How does an antibody hold a surface that is partly charged and partly greasy? This site on the very short patch repair endonuclease from Bradyrhizobium poses that problem, with a cluster of arginines and lysines in one region and methionine, valine and aromatic side chains in another.

The target sequence is: MAQVRSKNTTPEMAVRKAAHALGLRFRLHRKDLPGTPDLVFSSRRIALFVHGCFWHRHDCRRASMPASNVEYWTAKFDRNIRRDARAAVDLREVGWRCVRIWECEANDPRKLVRILRRKVVARSPKTR

The starting antibody Fv is: VH: EVQLVESGGGLVQPGGSLKLSCAASGFTFSYYYMNWVRQAPGKGLEWVARINDDINDYDTYYADSVKDRFTISRDDSKNTAYLQMNNLKTEDTAVYYCAREEEDGYITGDYWGQGTLVTVSS VL: QTVVTQEPSLTVSPGGTVTLTCGSSTGPVVLGYAANWVQQKPGQAPRGLIGSPYSRINGTPARFSGSLLGGKAALTLSGVQPEDEAEYYCLLTTISYAVFGGGTKLTVL

Predicted starting complex, target first:
Amino acid sequence: MAQVRSKNTTPEMAVRKAAHALGLRFRLHRKDLPGTPDLVFSSRRIALFVHGCFWHRHDCRRASMPASNVEYWTAKFDRNIRRDARAAVDLREVGWRCVRIWECEANDPRKLVRILRRKVVARSPKTR
Amino acid sequence: EVQLVESGGGLVQPGGSLKLSCAASGFTFSYYYMNWVRQAPGKGLEWVARINDDINDYDTYYADSVKDRFTISRDDSKNTAYLQMNNLKTEDTAVYYCAREEEDGYITGDYWGQGTLVTVSS
Amino acid sequence: QTVVTQEPSLTVSPGGTVTLTCGSSTGPVVLGYAANWVQQKPGQAPRGLIGSPYSRINGTPARFSGSLLGGKAALTLSGVQPEDEAEYYCLLTTISYAVFGGGTKLTVL
């Protein structure tokens, strides 16, 4: 459970709502893409991941250092970091751009909209 | 092509001040964090300061060795980062590089300038 | 005060394999850092090789790979070439600071 990313989380829902309000069209959880991105903007070839700060080791207040059992937590976090990196490499090799939004970013509505504008909206759909 | 060009280095006496510039081109400057990194003659690299992008409120961070003496800033309309160095000491003698950072610290130093030499000596 | 430790020097034969490591005095690297690798040849500006900690930066040859090993960041060169002789710096980054290691001088003999 702790290793498996839950789908449709509260931060993920915030990102969907903001993307929809910006007029973006997207698909959810495409399993045919490496890492099963949370949102997929097919015309822009952008795969978006919403990462929990603790499990993916974002340096913010939500990702505090565990006080004990350091060997156990090191192995857990190392696995998550390796998986994230592999997915990003695999996606780039098949022509996709990866966008990551941290949980703490998704929980800040003004910041979230600015991030989506910069990382998704500003990257126009490819010429047909 | 991405380019970073440092300028403003020179000879200055201890206690003096100097302001460095890092002129950027070939990318959307406001989307990136900017760093200053220095290298004393014959020594390794030392991180000096970082300034975040506008989304992250242009927050600034400094190495302990320069805190309260150096100020990093940026002007996104001019595609330029700055390092104001006050109360310079002989140990501040180094080549100063600017380096671009892709947000959130994933890639620090994907592009570097060629550096500008600062010499602090009597 | 964080200290980042690298091997001071390493030697490898052309075509050989070598692994450079990077450790933090505050604990395992995975627990608080993004790790980057930077190459510097004599008389030249630094050049980014690897970001956080697996991604090759554009232009980095495929023989360079990043990893995490035993709580340290690692840079592995497989099939080393003479032009890989350089100094290699590890940079550990948090939201509030960054610290370079002392550098590893790689000699190719």

All structures and outcomes here are computed rather than measured, with changes in binding inferred from how a structure predictor rates each variant's interface. H: and L: mark the antibody's heavy and light chains, unprefixed residues belong to the target, and numbering runs sequentially along each chain. Each round modifies the reference, the best design so far.

What does H:Tyr31→Asp, in CDR-H1, do to the starting design? Predicted affinity decreases sharply. The tyrosine rests against Arg118 on a target helix, while the aspartate variant cannot be placed reliably. An acid might seem a natural partner for arginine, but the result suggests that a broad ring suits this spot better.

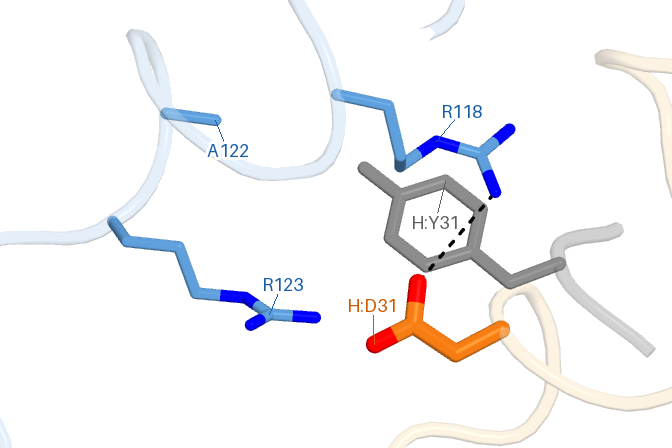
H:Tyr31→Asp is shown near Arg118, Ala122 and Arg123, with the old side chain gray, the new one orange and target residues blue. Each close-up shows one of several predicted models, with close polar atoms joined by dashes; the text goes by what most predictions agree on, which may be fewer bonds.

How does H:Tyr31→Pro fare at the same position? It is predicted to be harmful, though less so than aspartate. Again no dependable binding mode emerges. Proline removes the ring that lies against Arg118 and constrains the backbone, and either could be responsible. The tyrosine stays.

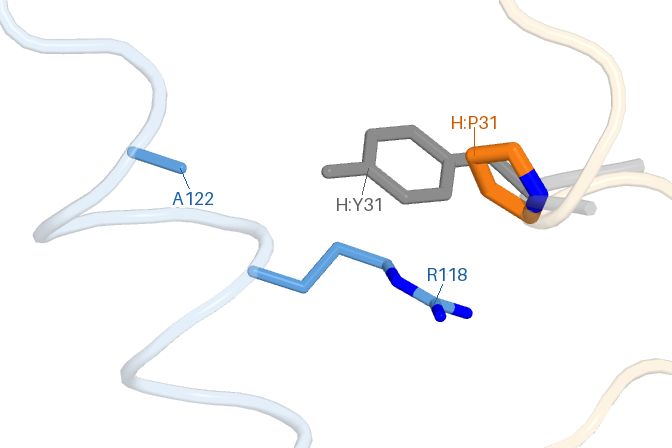
H:Tyr31→Pro appears beside Arg118 and Ala122.

What follows from L:Pro28→Ala, in CDR-L1? Predicted affinity is about the same, and the reference stands. The proline touches Val70 and Thr74, whereas alanine makes no consistent contact, so that bit of packing appears dispensable.

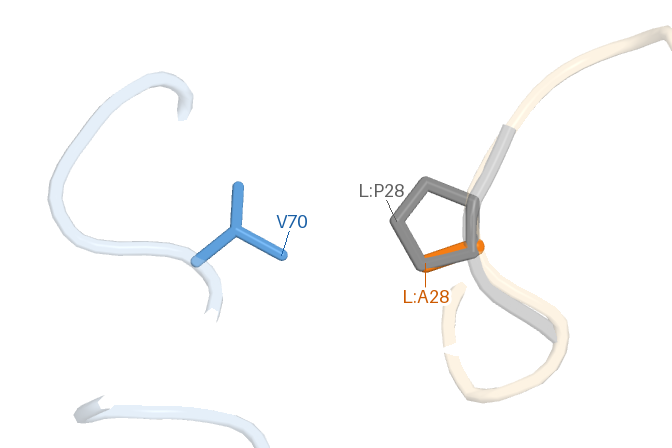
L:Pro28→Ala is drawn near Val70, with the old binder superimposed on the new pose.

What about the pair L:Leu31→Gln + L:Tyr54→Trp? Together they are predicted to be harmless, but neither is adopted. In CDR-L1, leucine meets Met65 and Phe77 and makes a backbone hydrogen bond to Arg57; glutamine keeps only Met65. In CDR-L2, tyrosine lies along Ile81, Arg82 and Ala85, while tryptophan merely grazes the latter two. These thinner contacts do not explain the unchanged outcome.

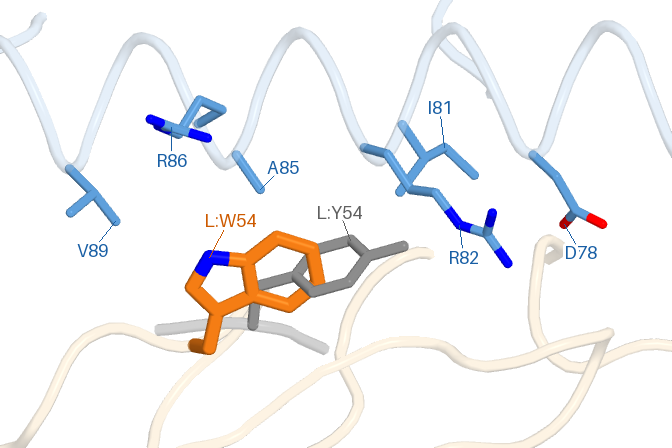
L:Tyr54→Trp is shown with target residues including Ile81, Arg82 and Ala85.

How does the interface respond to H:Asn56→Glu, in CDR-H2? There is a large decrease in predicted affinity, so asparagine remains. Its neutral amide hydrogen-bonds to Lys111. Glutamate could in principle form a salt bridge there, but the variant has no trustworthy modelled pose, leaving the cause unclear.

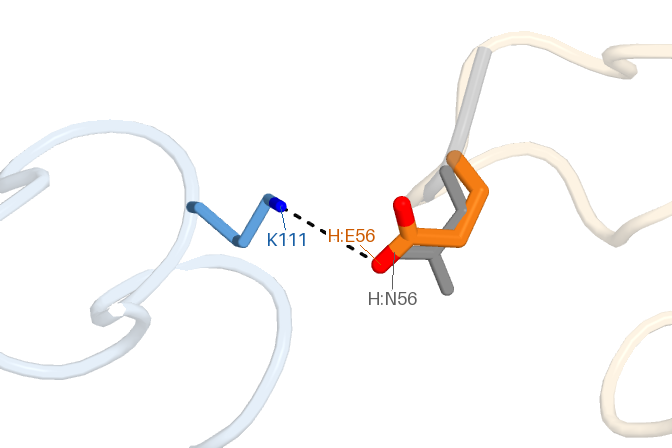
H:Asn56→Glu appears next to Lys111.

What happens with H:Tyr31→Asp + H:Asp104→Glu? The pair is predicted to be very harmful and is dropped. In the reference, the tyrosine covers Arg118 and the CDR-H3 aspartate forms a salt bridge with Arg100; the variant's contacts are too uncertain to read. Since H:Tyr31→Asp alone fares similarly, this round says little about the longer acid at H:104.

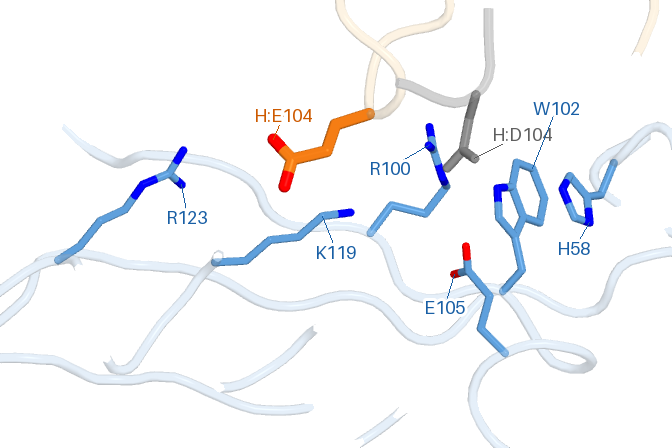
H:Asp104→Glu is drawn near Arg100, Trp102 and Lys119, with the variant superimposed on the earlier pose.

Where does H:Asp53→Thr + L:Ile95→Asn lead? Predicted affinity holds steady, and the reference is kept. Threonine gives up a salt bridge to Arg118, while asparagine, in CDR-L3, retains the contacts with Asp59 and adds a hydrogen bond to its backbone. Nearby, the H:Asp54 salt bridge to Arg114 and the H:Asn56 bond to Lys111 disappear, but H:Asp57 pairs with Arg114 and H:Glu103 with Arg118. The charged network may compensate by trading partners.

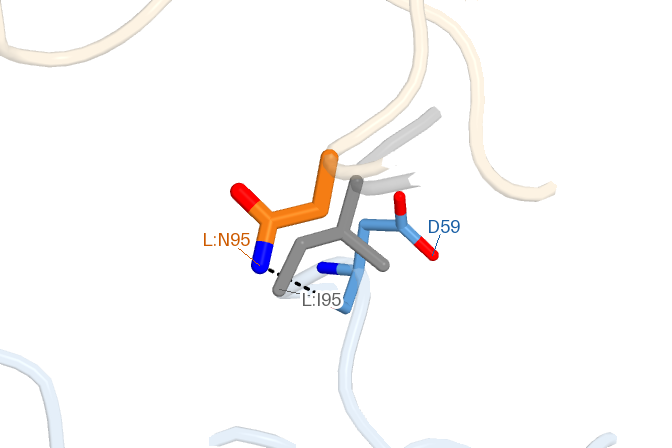
L:Ile95→Asn is shown beside Asp59.

Does H:Ser30→Gln, in CDR-H1, make a difference? It is predicted to be harmless, with no gain to carry forward. Both side chains only brush Arg118, suggesting a position at the rim of the interface.

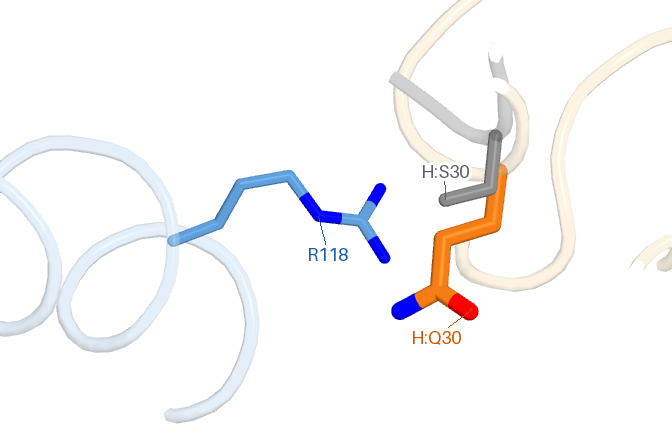
H:Ser30→Gln appears near Arg118.

What is the effect of L:Gly32→Arg, in CDR-L1? Predicted affinity increases, and this variant becomes the reference. Glycine hardly reaches Met65 in a target loop, but arginine settles against it, and L:Tyr54 gains a hydrogen bond to Arg82. Arginine has a long hydrocarbon stem as well as a charge, so the benefit plausibly comes from packing against the methionine.

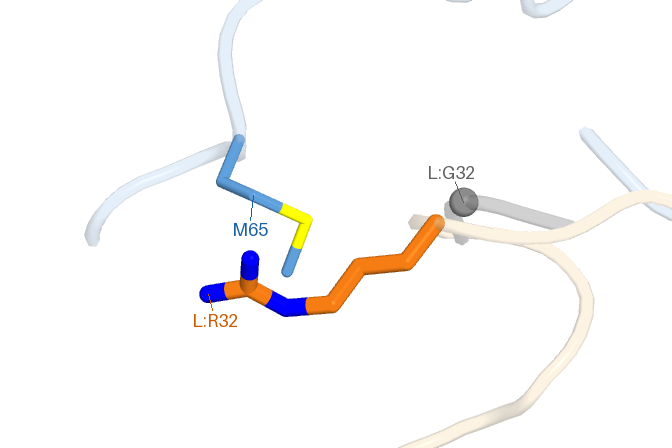
L:Gly32→Arg is drawn with Met65.

How does this reference take H:Tyr31→Trp + L:Leu31→Phe? The pair is predicted to be helpful, and both replacements join the reference. Tryptophan keeps the contact with Arg118 and extends to Ala122. Phenylalanine preserves leucine's contacts with Arg57, Met65, Pro66 and Phe77, and also reaches Val70, Trp73 and Thr74 on the adjoining helix. Elsewhere, H:Tyr106 now leans on Arg100. The larger rings probably cover more nonpolar surface, though neither can be credited separately.

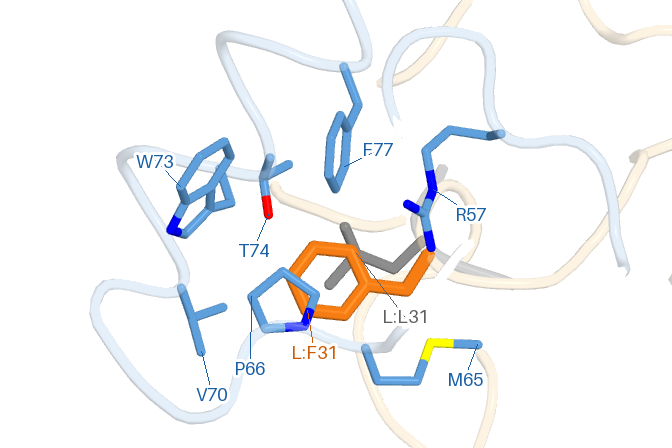
L:Leu31→Phe is shown among Arg57, Met65, Pro66, Val70, Trp73, Thr74 and Phe77.

What does L:Tyr54→Arg bring? Predicted affinity decreases, so tyrosine is retained. By now it hydrogen-bonds to Asp78 and Arg82 while lying across Ile81, Arg82 and Ala85. Arginine only skims Ala85, Arg86 and Val89. In addition, L:Phe31 loses Val70, and the framework residue L:Leu68 loses Asp78. A flexible cation seems a poorer match than an aromatic ring for this arginine-bearing helix.

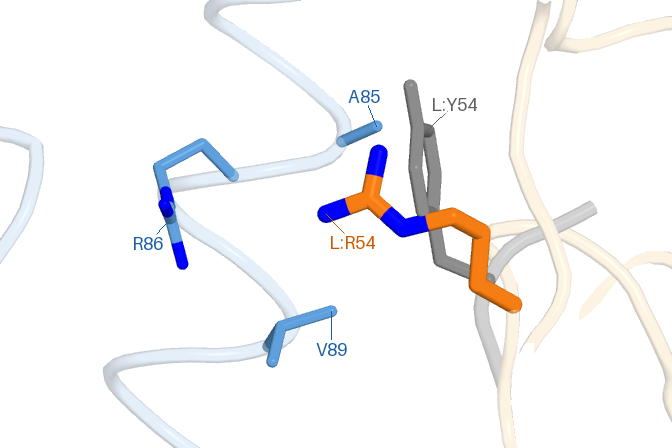
L:Tyr54→Arg appears near Ala85, Arg86 and Val89, with the old binder superimposed on the new pose.

And what of H:Glu103→Gln + L:Tyr54→Arg? This combination is also predicted to be harmful and is set aside. In CDR-H3, glutamate's faint contact with Lys119 vanishes with glutamine. The arginine now rests on Arg82 and Ala85, but lacks tyrosine's hydrogen bonds and brings its positive charge close to that of Arg82. L:Val30 also loses Ile81, and L:Leu68 loses Asp78. Given the previous round, the light-chain replacement is the likelier cause.

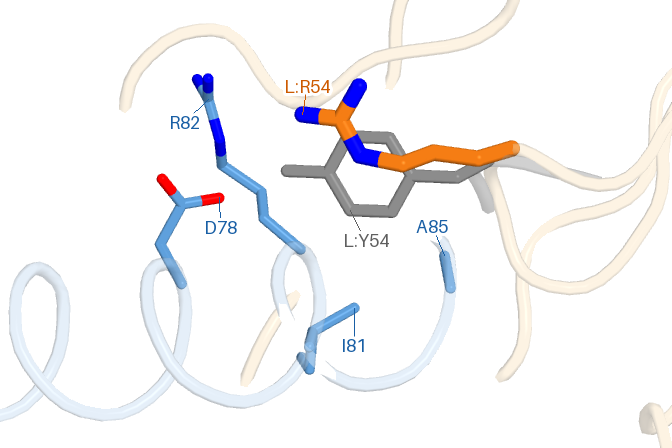
L:Tyr54→Arg is drawn with Asp78, Ile81, Arg82 and Ala85.

Which way does H:Asn52→Arg + H:Glu103→Ile move things? Predicted affinity increases, and both enter the reference. The CDR-H2 asparagine has no stable target contact, and the arginine replacing it sits near the similarly charged Lys111. Isoleucine swaps a marginal contact with Lys119 for one with Arg100. These contacts do not account for the gain, and neither replacement is tested alone.

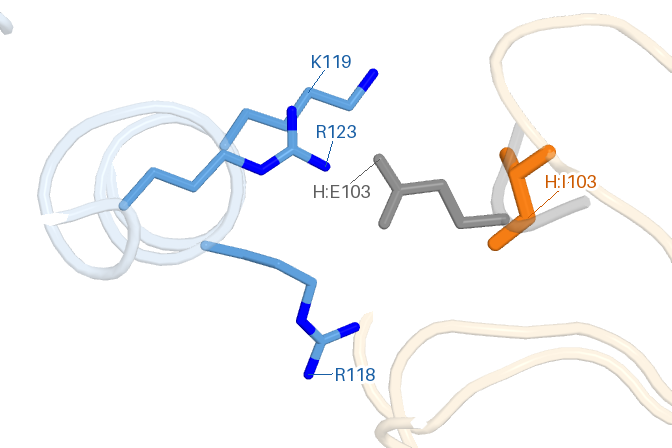
H:Glu103→Ile is shown with Arg118, Lys119 and Arg123.

What comes of H:Asn56→Gln + L:Ile95→Tyr? A decrease in predicted affinity leaves the reference as it is. Glutamine still hydrogen-bonds to Lys111, and tyrosine keeps the backbone bond and packing with Asp59 while also reaching Cys60. The contacts reveal no reason for the loss, which could stem from either replacement.

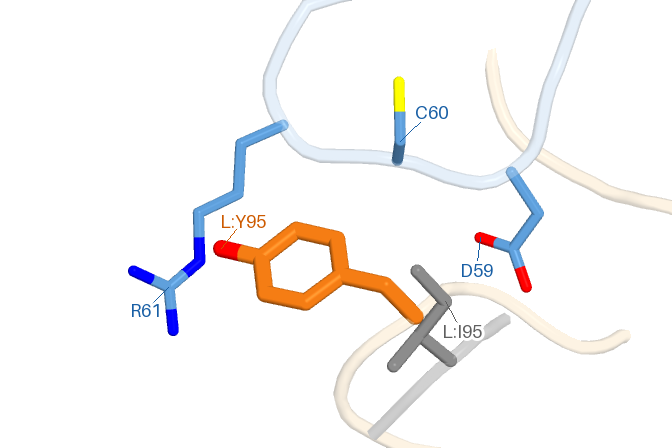
L:Ile95→Tyr appears beside Asp59, Cys60 and Arg61.

The best design overall carries H:Tyr31→Trp + H:Asn52→Arg + H:Glu103→Ile + L:Leu31→Phe + L:Gly32→Arg. Its predicted affinity is far above that of the start, and its interface is modelled with moderate confidence.

Its sequence is: VH: EVQLVESGGGLVQPGGSLKLSCAASGFTFSWYYMNWVRQAPGKGLEWVARIRDDINDYDTYYADSVKDRFTISRDDSKNTAYLQMNNLKTEDTAVYYCAREEIDGYITGDYWGQGTLVTVSS VL: QTVVTQEPSLTVSPGGTVTLTCGSSTGPVVFRYAANWVQQKPGQAPRGLIGSPYSRINGTPARFSGSLLGGKAALTLSGVQPEDEAEYYCLLTTISYAVFGGGTKLTVL

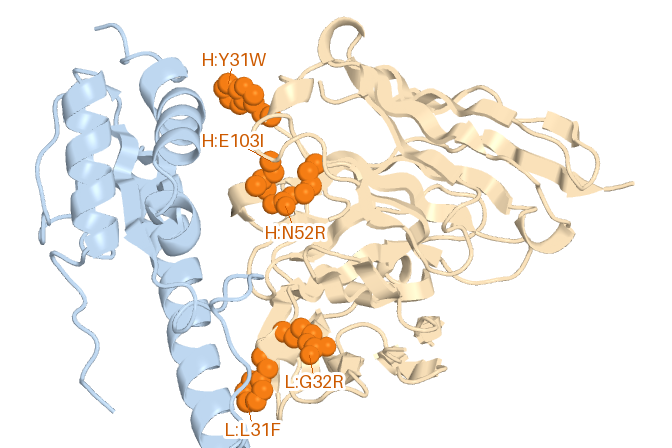
The whole final complex shows the target in pale blue, the binder in pale orange and the side chains that differ from the start as orange spheres.

What, then, does this target want? On the nonpolar patch around Met65 and Phe77, the predictions favor generous packing, with phenylalanine at L:31 and a long side chain, arginine, at L:32. They favor an aromatic ring at L:54 against Ile81, Arg82 and Ala85, and another at H:31 against Arg118. Around these, H:Asp53, H:Asp54 and H:Asp104 supply salt bridges to the basic cluster, H:Ile55 lies among its side chains, H:Asn56 offers Lys111 a neutral amide, and H:Tyr106 meets His58, Arg100 and Trp102. H:Arg52 and H:Ile103 are favored as a pair for unclear reasons, while H:30 and L:28 tolerate the replacements tried.

The predictions argue against aspartate or proline at H:31, glutamate at H:56, arginine at L:54, and H:Gln56 combined with L:Tyr95. Even on so basic a surface, they favor keeping a well-placed ring or amide over trading it for a complementary charge.